# Nanobody mutations against bacterial ribosomal protein uL24

The target is the bacterial large ribosomal subunit protein uL24.

Target sequence: MKIKKGDEVIVIAGKDKGATGKVKKALPKEQRVIVEGVNLIKKHKKANQAGGQQGEVVTLEAPIHVSNVALLEDGRPTRVGYRFKEDGTKVRISRRTGKEI

Starting nanobody, numbered sequentially along the chain: QLQLVESGGGLVQAGGSMRLSCAASGTGRPYLMGWHRQAPGKQRELVARITQTVPFYDDSVKGRFTISRDNTKNTVYLQMNSLKVEDTAVYYCAAEVLWPRNAYEVETYWGQGTQVTVSS

Predicted starting complex, target first:
């Protein structure tokens, strides 16, 4: 998957278009990522019955499909390419600059 | 369309500190804001830029300058410490907005510039 945990991305489509953030978690099987501060939703957690605790509302980042984000290289959007190092390791490159990501 | 209004700047002694501000107004939501500078007889060069949270610095200012941003006001700040005579320049605010039709094309807006003069 072209987007990895720790990458900075920008949302390129949908209600959060233009928002930036770091990838908290990658979900390769779903082709989705969880991005800090992006796609915020409210979720009601059930109360803990043993504690008599009231249910609560939490705000968390829902997954977003990788087609809706672009990788940021030094703050600028870039398409991801690939190349092989001398030892055969496949690495990501910025198609904007040709530099390894 | 964005308008960028810079404030701060002026004269300061070497070793001193100064804070620049730049507020963006108008239509558009800049994803990237920052500062460039142009000394007499030189080309305009990047100083620092910041997305909503992640700063980037030119090597000449690392450790001395701090960029920060208030995303609710679309305002970017540059705290300049340990100023040197070679920091003397016109400092320009810049903001980038994604093009509506192509996420990989950006439009850059510039402020009018503010003079920073560092005396020895």
């Amino acid at each position: 998957m072209k987007i990895k945990k720790g990458d900075e991305v920008i949302v390129i489509a949908g209600k959060d278009k233009g928002a930036t953030g770091k990838v908290k978690k990658a979900l390769p099987k779903e082709q989705r990522v969880i991005v800090e501060g992006v796609n915020l939703i409210k979720k009601h957690k059930k109360a803990n019955q043993a504690g008599g605790q009231q249910g609560e509302v939490v705000t968390l980042e829902a997954p977003i499909h990788v087609s809706n984000v672009a990788l940021l290289e030094d703050g600028r959007p870039t398409r991801v390419g690939y190349r092989f190092k001398e030892d055969g390791t496949k690495v990501r490159i910025s198609r904007r600059t040709g530099k390894e990501i | 369309q964005l308008q960028l209004v810079e404030s701060g700047g002026g004269l300061v002694q070497a070793g001193g500190s100064m804070r620049l501000s730049c507020a963006a107004s108008g239509t558009g939501r800049p994803y990237l804001m920052g500062w460039h500078r142009q000394a007499p007889g030189k080309q305009r060069e990047l100083v620092a830029r910041i997305t909503q949270t992640v700063p980037f610095y030119d090597d000449s200012v690392k450790g001395r300058f701090t960029i920060s941003r208030d995303n609710t006001k679309n305002t970017v700040y540059l705290q300049m410490n340990s100023l040197k005579v070679e920091d003397t320049a016109v400092y320009y605010c810049a903001a980038e907005v994604l093009w509506p039709r192509n996420a990989y094309e950006v439009e850059t807006y510039w402020g009018q510039g503010t003079q920073v003069t560092v005396s020895s």

All structures and outcomes here are computed predictions, not measurements, and real binding may differ.

## L98S

Against the baseline, initially the starting nanobody, L98S loses heavily on predicted affinity. In CDR3, L98 rests against target I10, whereas the serine design cannot be placed reliably. A small polar side chain probably gives up this hydrophobic contact.

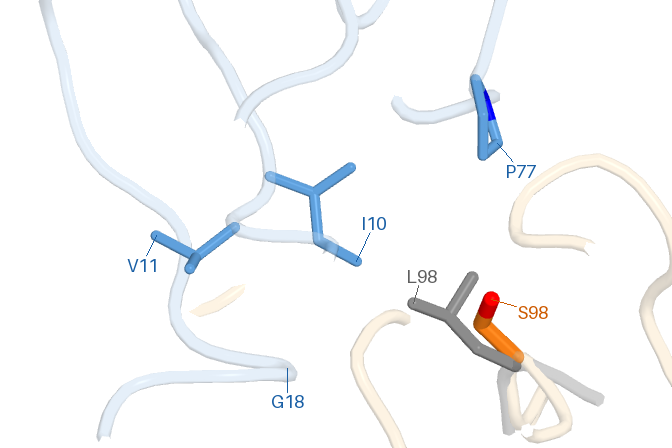
L98S near target I10, V11, G18 and P77, with the old side chain gray, the new one orange and target residues blue. Each close-up shows one of several predicted models, with close polar atoms joined by dashes; a bond that most other predictions lack is treated as absent in the text.

## L98V

When L98V is introduced, the modelled complex is weaker than the baseline, and its geometry is uncertain. Valine is nonpolar, which may explain why it costs less than serine, but it may be too short to meet target I10 as leucine does.

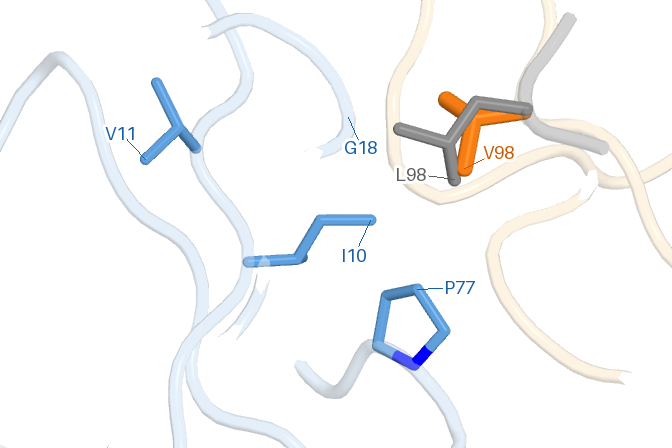
L98V with target I10, V11, G18 and P77.

## L32D

Prediction places L32D far below the baseline. L32, in CDR1, lies against target G75; no dependable arrangement emerges with aspartate. Glycine offers only backbone to pack against, and burying a carboxylate there is probably costly.

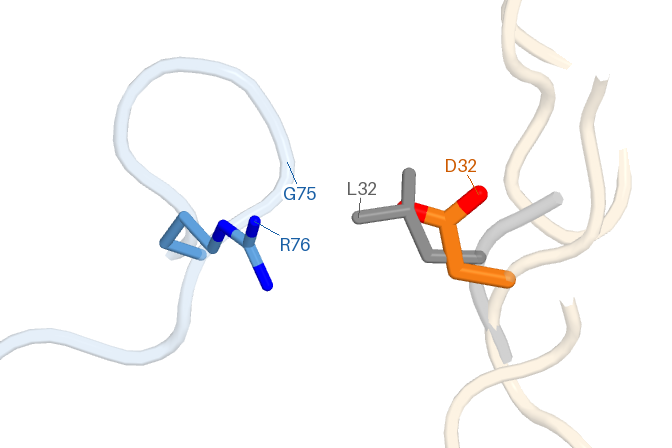
L32D beside target G75 and R76.

## L98R

With L98R, the binder is expected to underperform the baseline by a wide margin. Arginine has the length to reach target I10, but its contacts cannot be assigned with confidence. Its charged tip probably suits that hydrophobic surface poorly, so reach alone appears insufficient.

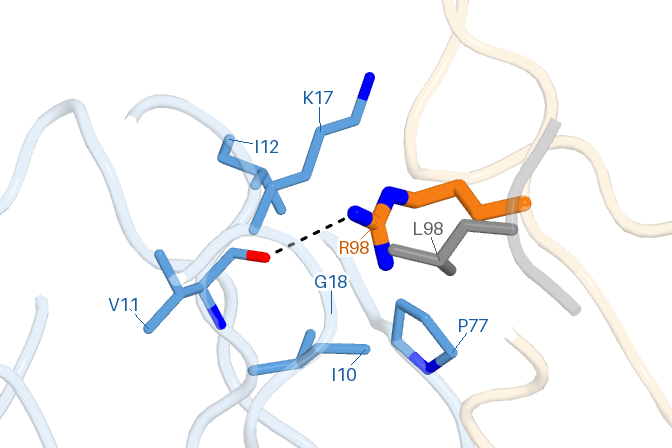
L98R among target I10, I12, K17 and P77.

## L32I

The L32I design loses substantially to the baseline on computed affinity. It yields no trustworthy binding mode to compare with leucine's contact at target G75. Isoleucine has the same size and similar hydrophobicity but branches nearer the backbone, suggesting that shape matters here.

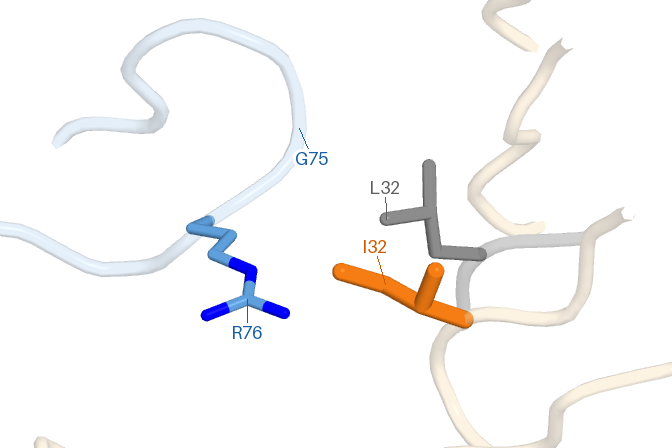
L32I beside target G75 and R76.

## Y104F

With Y104F in place, the predicted complex is about as tight as the baseline. Either ring at this CDR3 position sits against target A70, P77, T78 and R79, so the hydroxyl appears dispensable. The baseline keeps tyrosine.

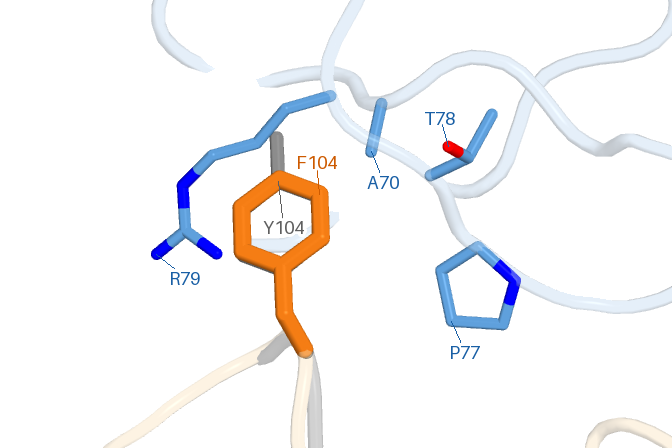
Y104F with target A70, P77, T78 and R79.

## R29W

R29W ranks below the baseline in predicted binding. R29, in CDR1, donates a hydrogen bond to the backbone of target K17, while the placement of the tryptophan design is unresolved. A rigid indole may be unable to follow flexible arginine to that backbone.

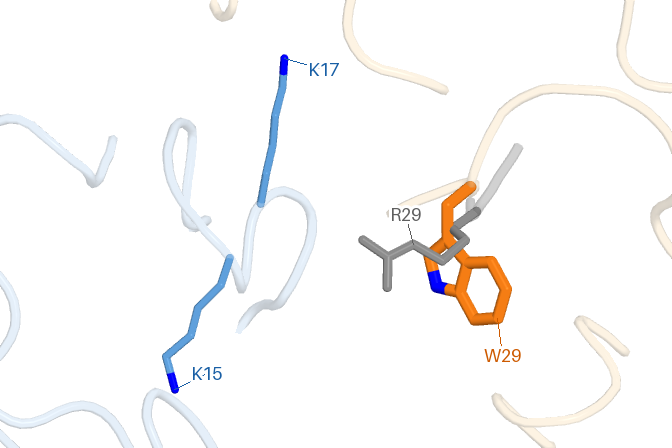
R29W near target K15 and K17.

## Y31R

A binder carrying Y31R is predicted to fall far short of the baseline. The Y31 ring in CDR1 contacts target I10 and P77, both nonpolar. The mutant has no reliable pose, but replacing a broad ring with a charged chain plausibly disrupts this packing.

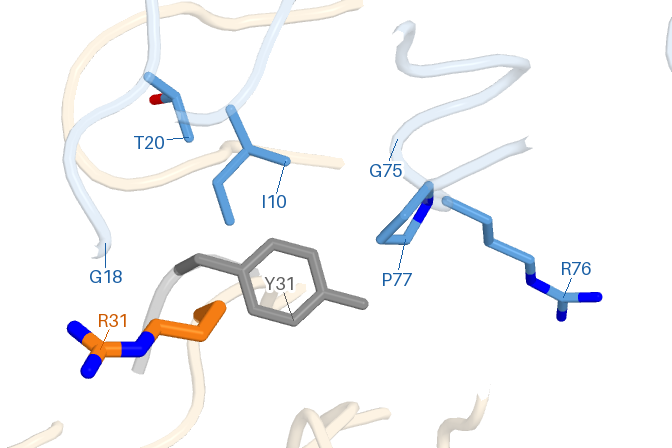
Y31R among target I10, T20, G75 and P77.

## V54F

Compared with the baseline, V54F loses on modelled affinity. V54, in CDR2, leans on target E8, and the phenylalanine design cannot be positioned with confidence. The ring may be too bulky for a site that valine fits.

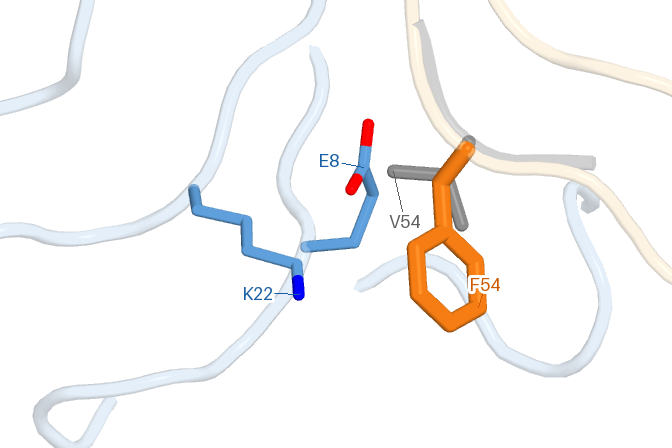
V54F near target E8 and K22.

## Q52H

Introducing Q52H leaves predicted binding essentially unchanged from the baseline. Q52, in CDR2, touches target A19 and forms hydrogen bonds with target T20 that involve the backbone of each residue. Histidine keeps the A19 contact and still bonds to T20, while binder Y31 gains packing against that threonine. The two arrangements seem comparable, and glutamine stays.

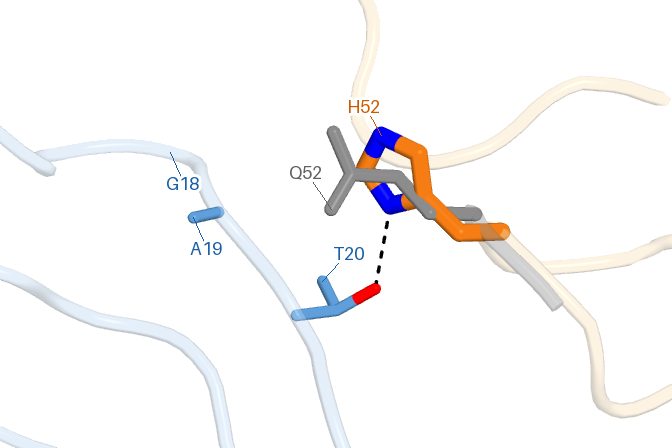
Q52H with target G18, A19 and T20.

## L32F

The calculation puts L32F far below the baseline. Where leucine meets target G75, phenylalanine gives no well-defined complex. Together with aspartate and isoleucine, this suggests a close fit that tolerates neither charge, altered branching nor extra bulk.

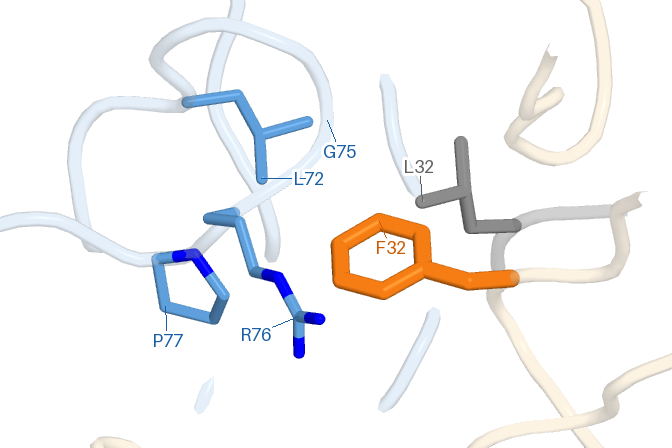
L32F among target L72, G75, R76 and P77.

## V54A

The V54A binder is expected to underperform the baseline. Its orientation is uncertain, but alanine probably falls short of the contact valine makes with target E8. Losses with both a larger and a smaller residue point to a preference for intermediate size.

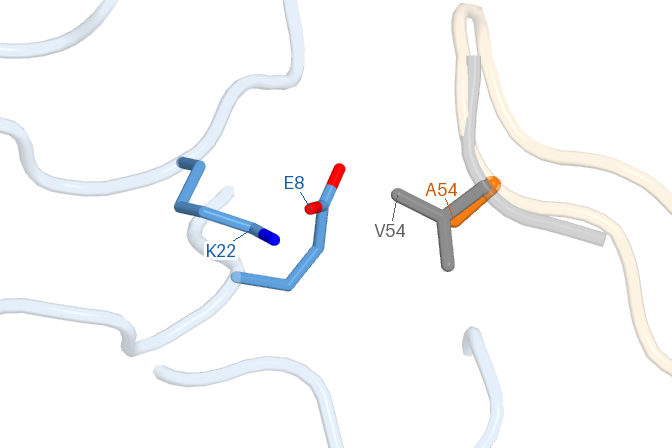
V54A near target E8 and K22.

## W99G

Against the baseline, W99G wins on predicted affinity. Tryptophan and glycine at this CDR3 position both only graze target K17, but neighboring binder L98 gains packing against target I12 and K17. Removing a large, little-used side chain, or adding glycine's flexibility, may let the loop settle closer. W99G is carried forward into the baseline.

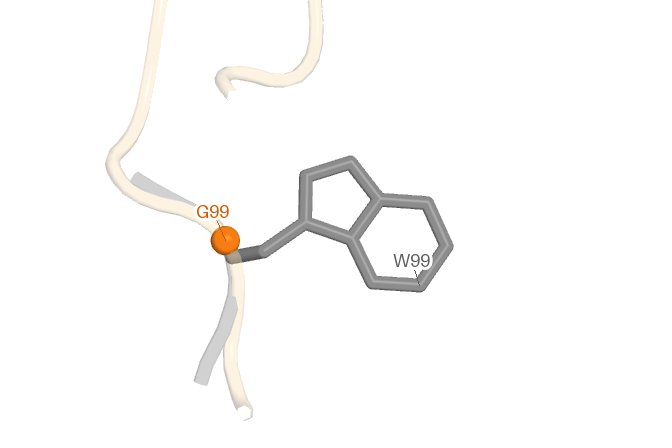
W99G, with no target residue close enough to be drawn.

## F56D

When F56D is added, the modelled complex is tighter than the W99G baseline. Neither residue at this CDR2 position makes a persistent target contact. Elsewhere, binder Y31 trades packing on target P77 for packing on target T20 and a hydrogen bond to the target G75 backbone. Binder Y104 also reaches target I12.

The benefit therefore seems indirect. A negative charge may suit this generally basic target, although the contacts do not show how the mutation causes these shifts. The baseline becomes W99G+F56D.

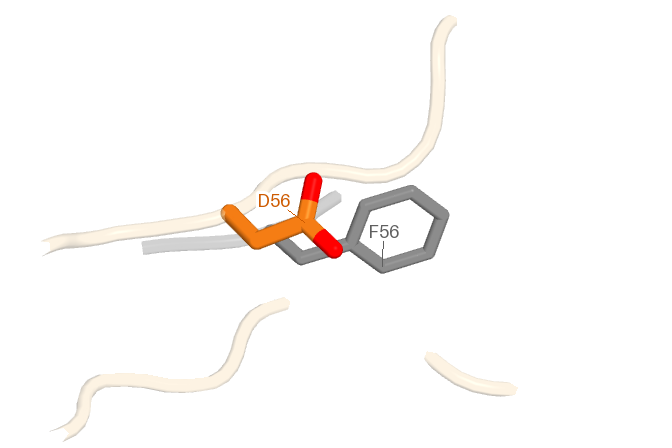
F56D, with no target residue near enough to appear.

## E96Y

Prediction places E96Y above the W99G+F56D baseline. E96, in CDR3, packs against target R76 and forms a salt bridge with it, whereas tyrosine only brushes that residue. Binder Q52 also loses its contact with target A19.

These losses do not explain the gain. One possibility is that the salt bridge fails to repay the cost of stripping water from glutamate. The baseline becomes W99G+F56D+E96Y.

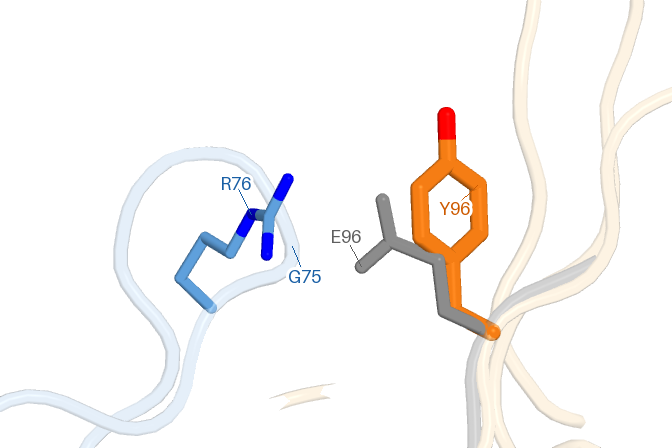
E96Y beside target G75 and R76.

## Y104F on W99G+F56D+E96Y

In this background, the Y104F binder is predicted to perform much like the baseline. Phenylalanine preserves tyrosine's contacts with target I12, A70, P77, T78 and R79, again suggesting that the ring does the work. The mutation is not retained.

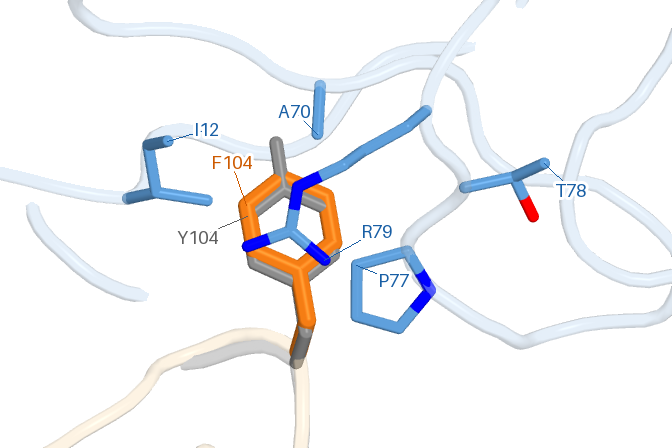
Y104F with target I12, A70, P77, T78 and R79.

## Y104P

Y104P loses heavily to the baseline on computed affinity. Of the patch that tyrosine covers, proline keeps only a glancing contact with target P77, and binder A103 loses its packing against target I12. Proline lacks the aromatic surface, and its constrained backbone may also distort the loop. Tyrosine stays.

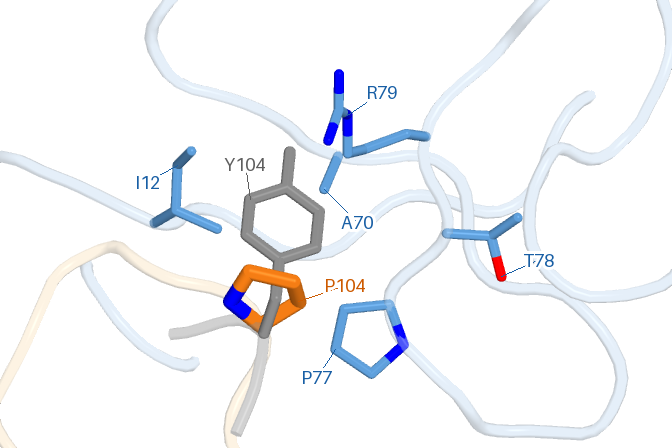
Y104P with target I12, A70, P77, T78 and R79.

## W99G+F56D+E96Y and the target's preferences

The best design overall is W99G+F56D+E96Y, which is predicted to bind far better than the starting nanobody and has a confidently modelled interface.

Final sequence: QLQLVESGGGLVQAGGSMRLSCAASGTGRPYLMGWHRQAPGKQRELVARITQTVPDYDDSVKGRFTISRDNTKNTVYLQMNSLKVEDTAVYYCAAYVLGPRNAYEVETYWGQGTQVTVSS

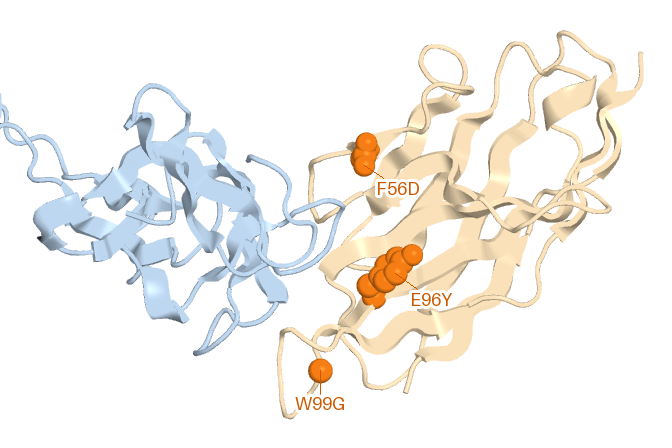
The whole final complex, with the target pale blue, the binder pale orange and side chains that differ from the start as orange spheres.

The predictions favor a binder that covers the nonpolar target residues I10, I12 and P77. In CDR3, this means leucine at 98 and an aromatic ring, tyrosine or phenylalanine, at 104, supported by A103 and V106. In CDR1, it means tyrosine at 31 against target I10 and T20, with leucine at 32 fitted to target G75.

CDR2 supplies much of the polar contact. Binder T51 hydrogen-bonds to target E8, with the medium-sized V54 alongside, and position 52 bonds to target T20, a role glutamine and histidine fill about equally in the starting background. Binder R49 forms a salt bridge with target D74 in the final complex, although no mutation tests R49 or T51.

The predictions disfavor charge at binder positions 31, 32 and 98, altered shape at 32, a shorter side chain at 98, alanine or phenylalanine at 54, tryptophan at 29 and proline at 104. They favor keeping the closely packed residues and placing G99, D56 and Y96 at binder positions that have little direct contact with the target.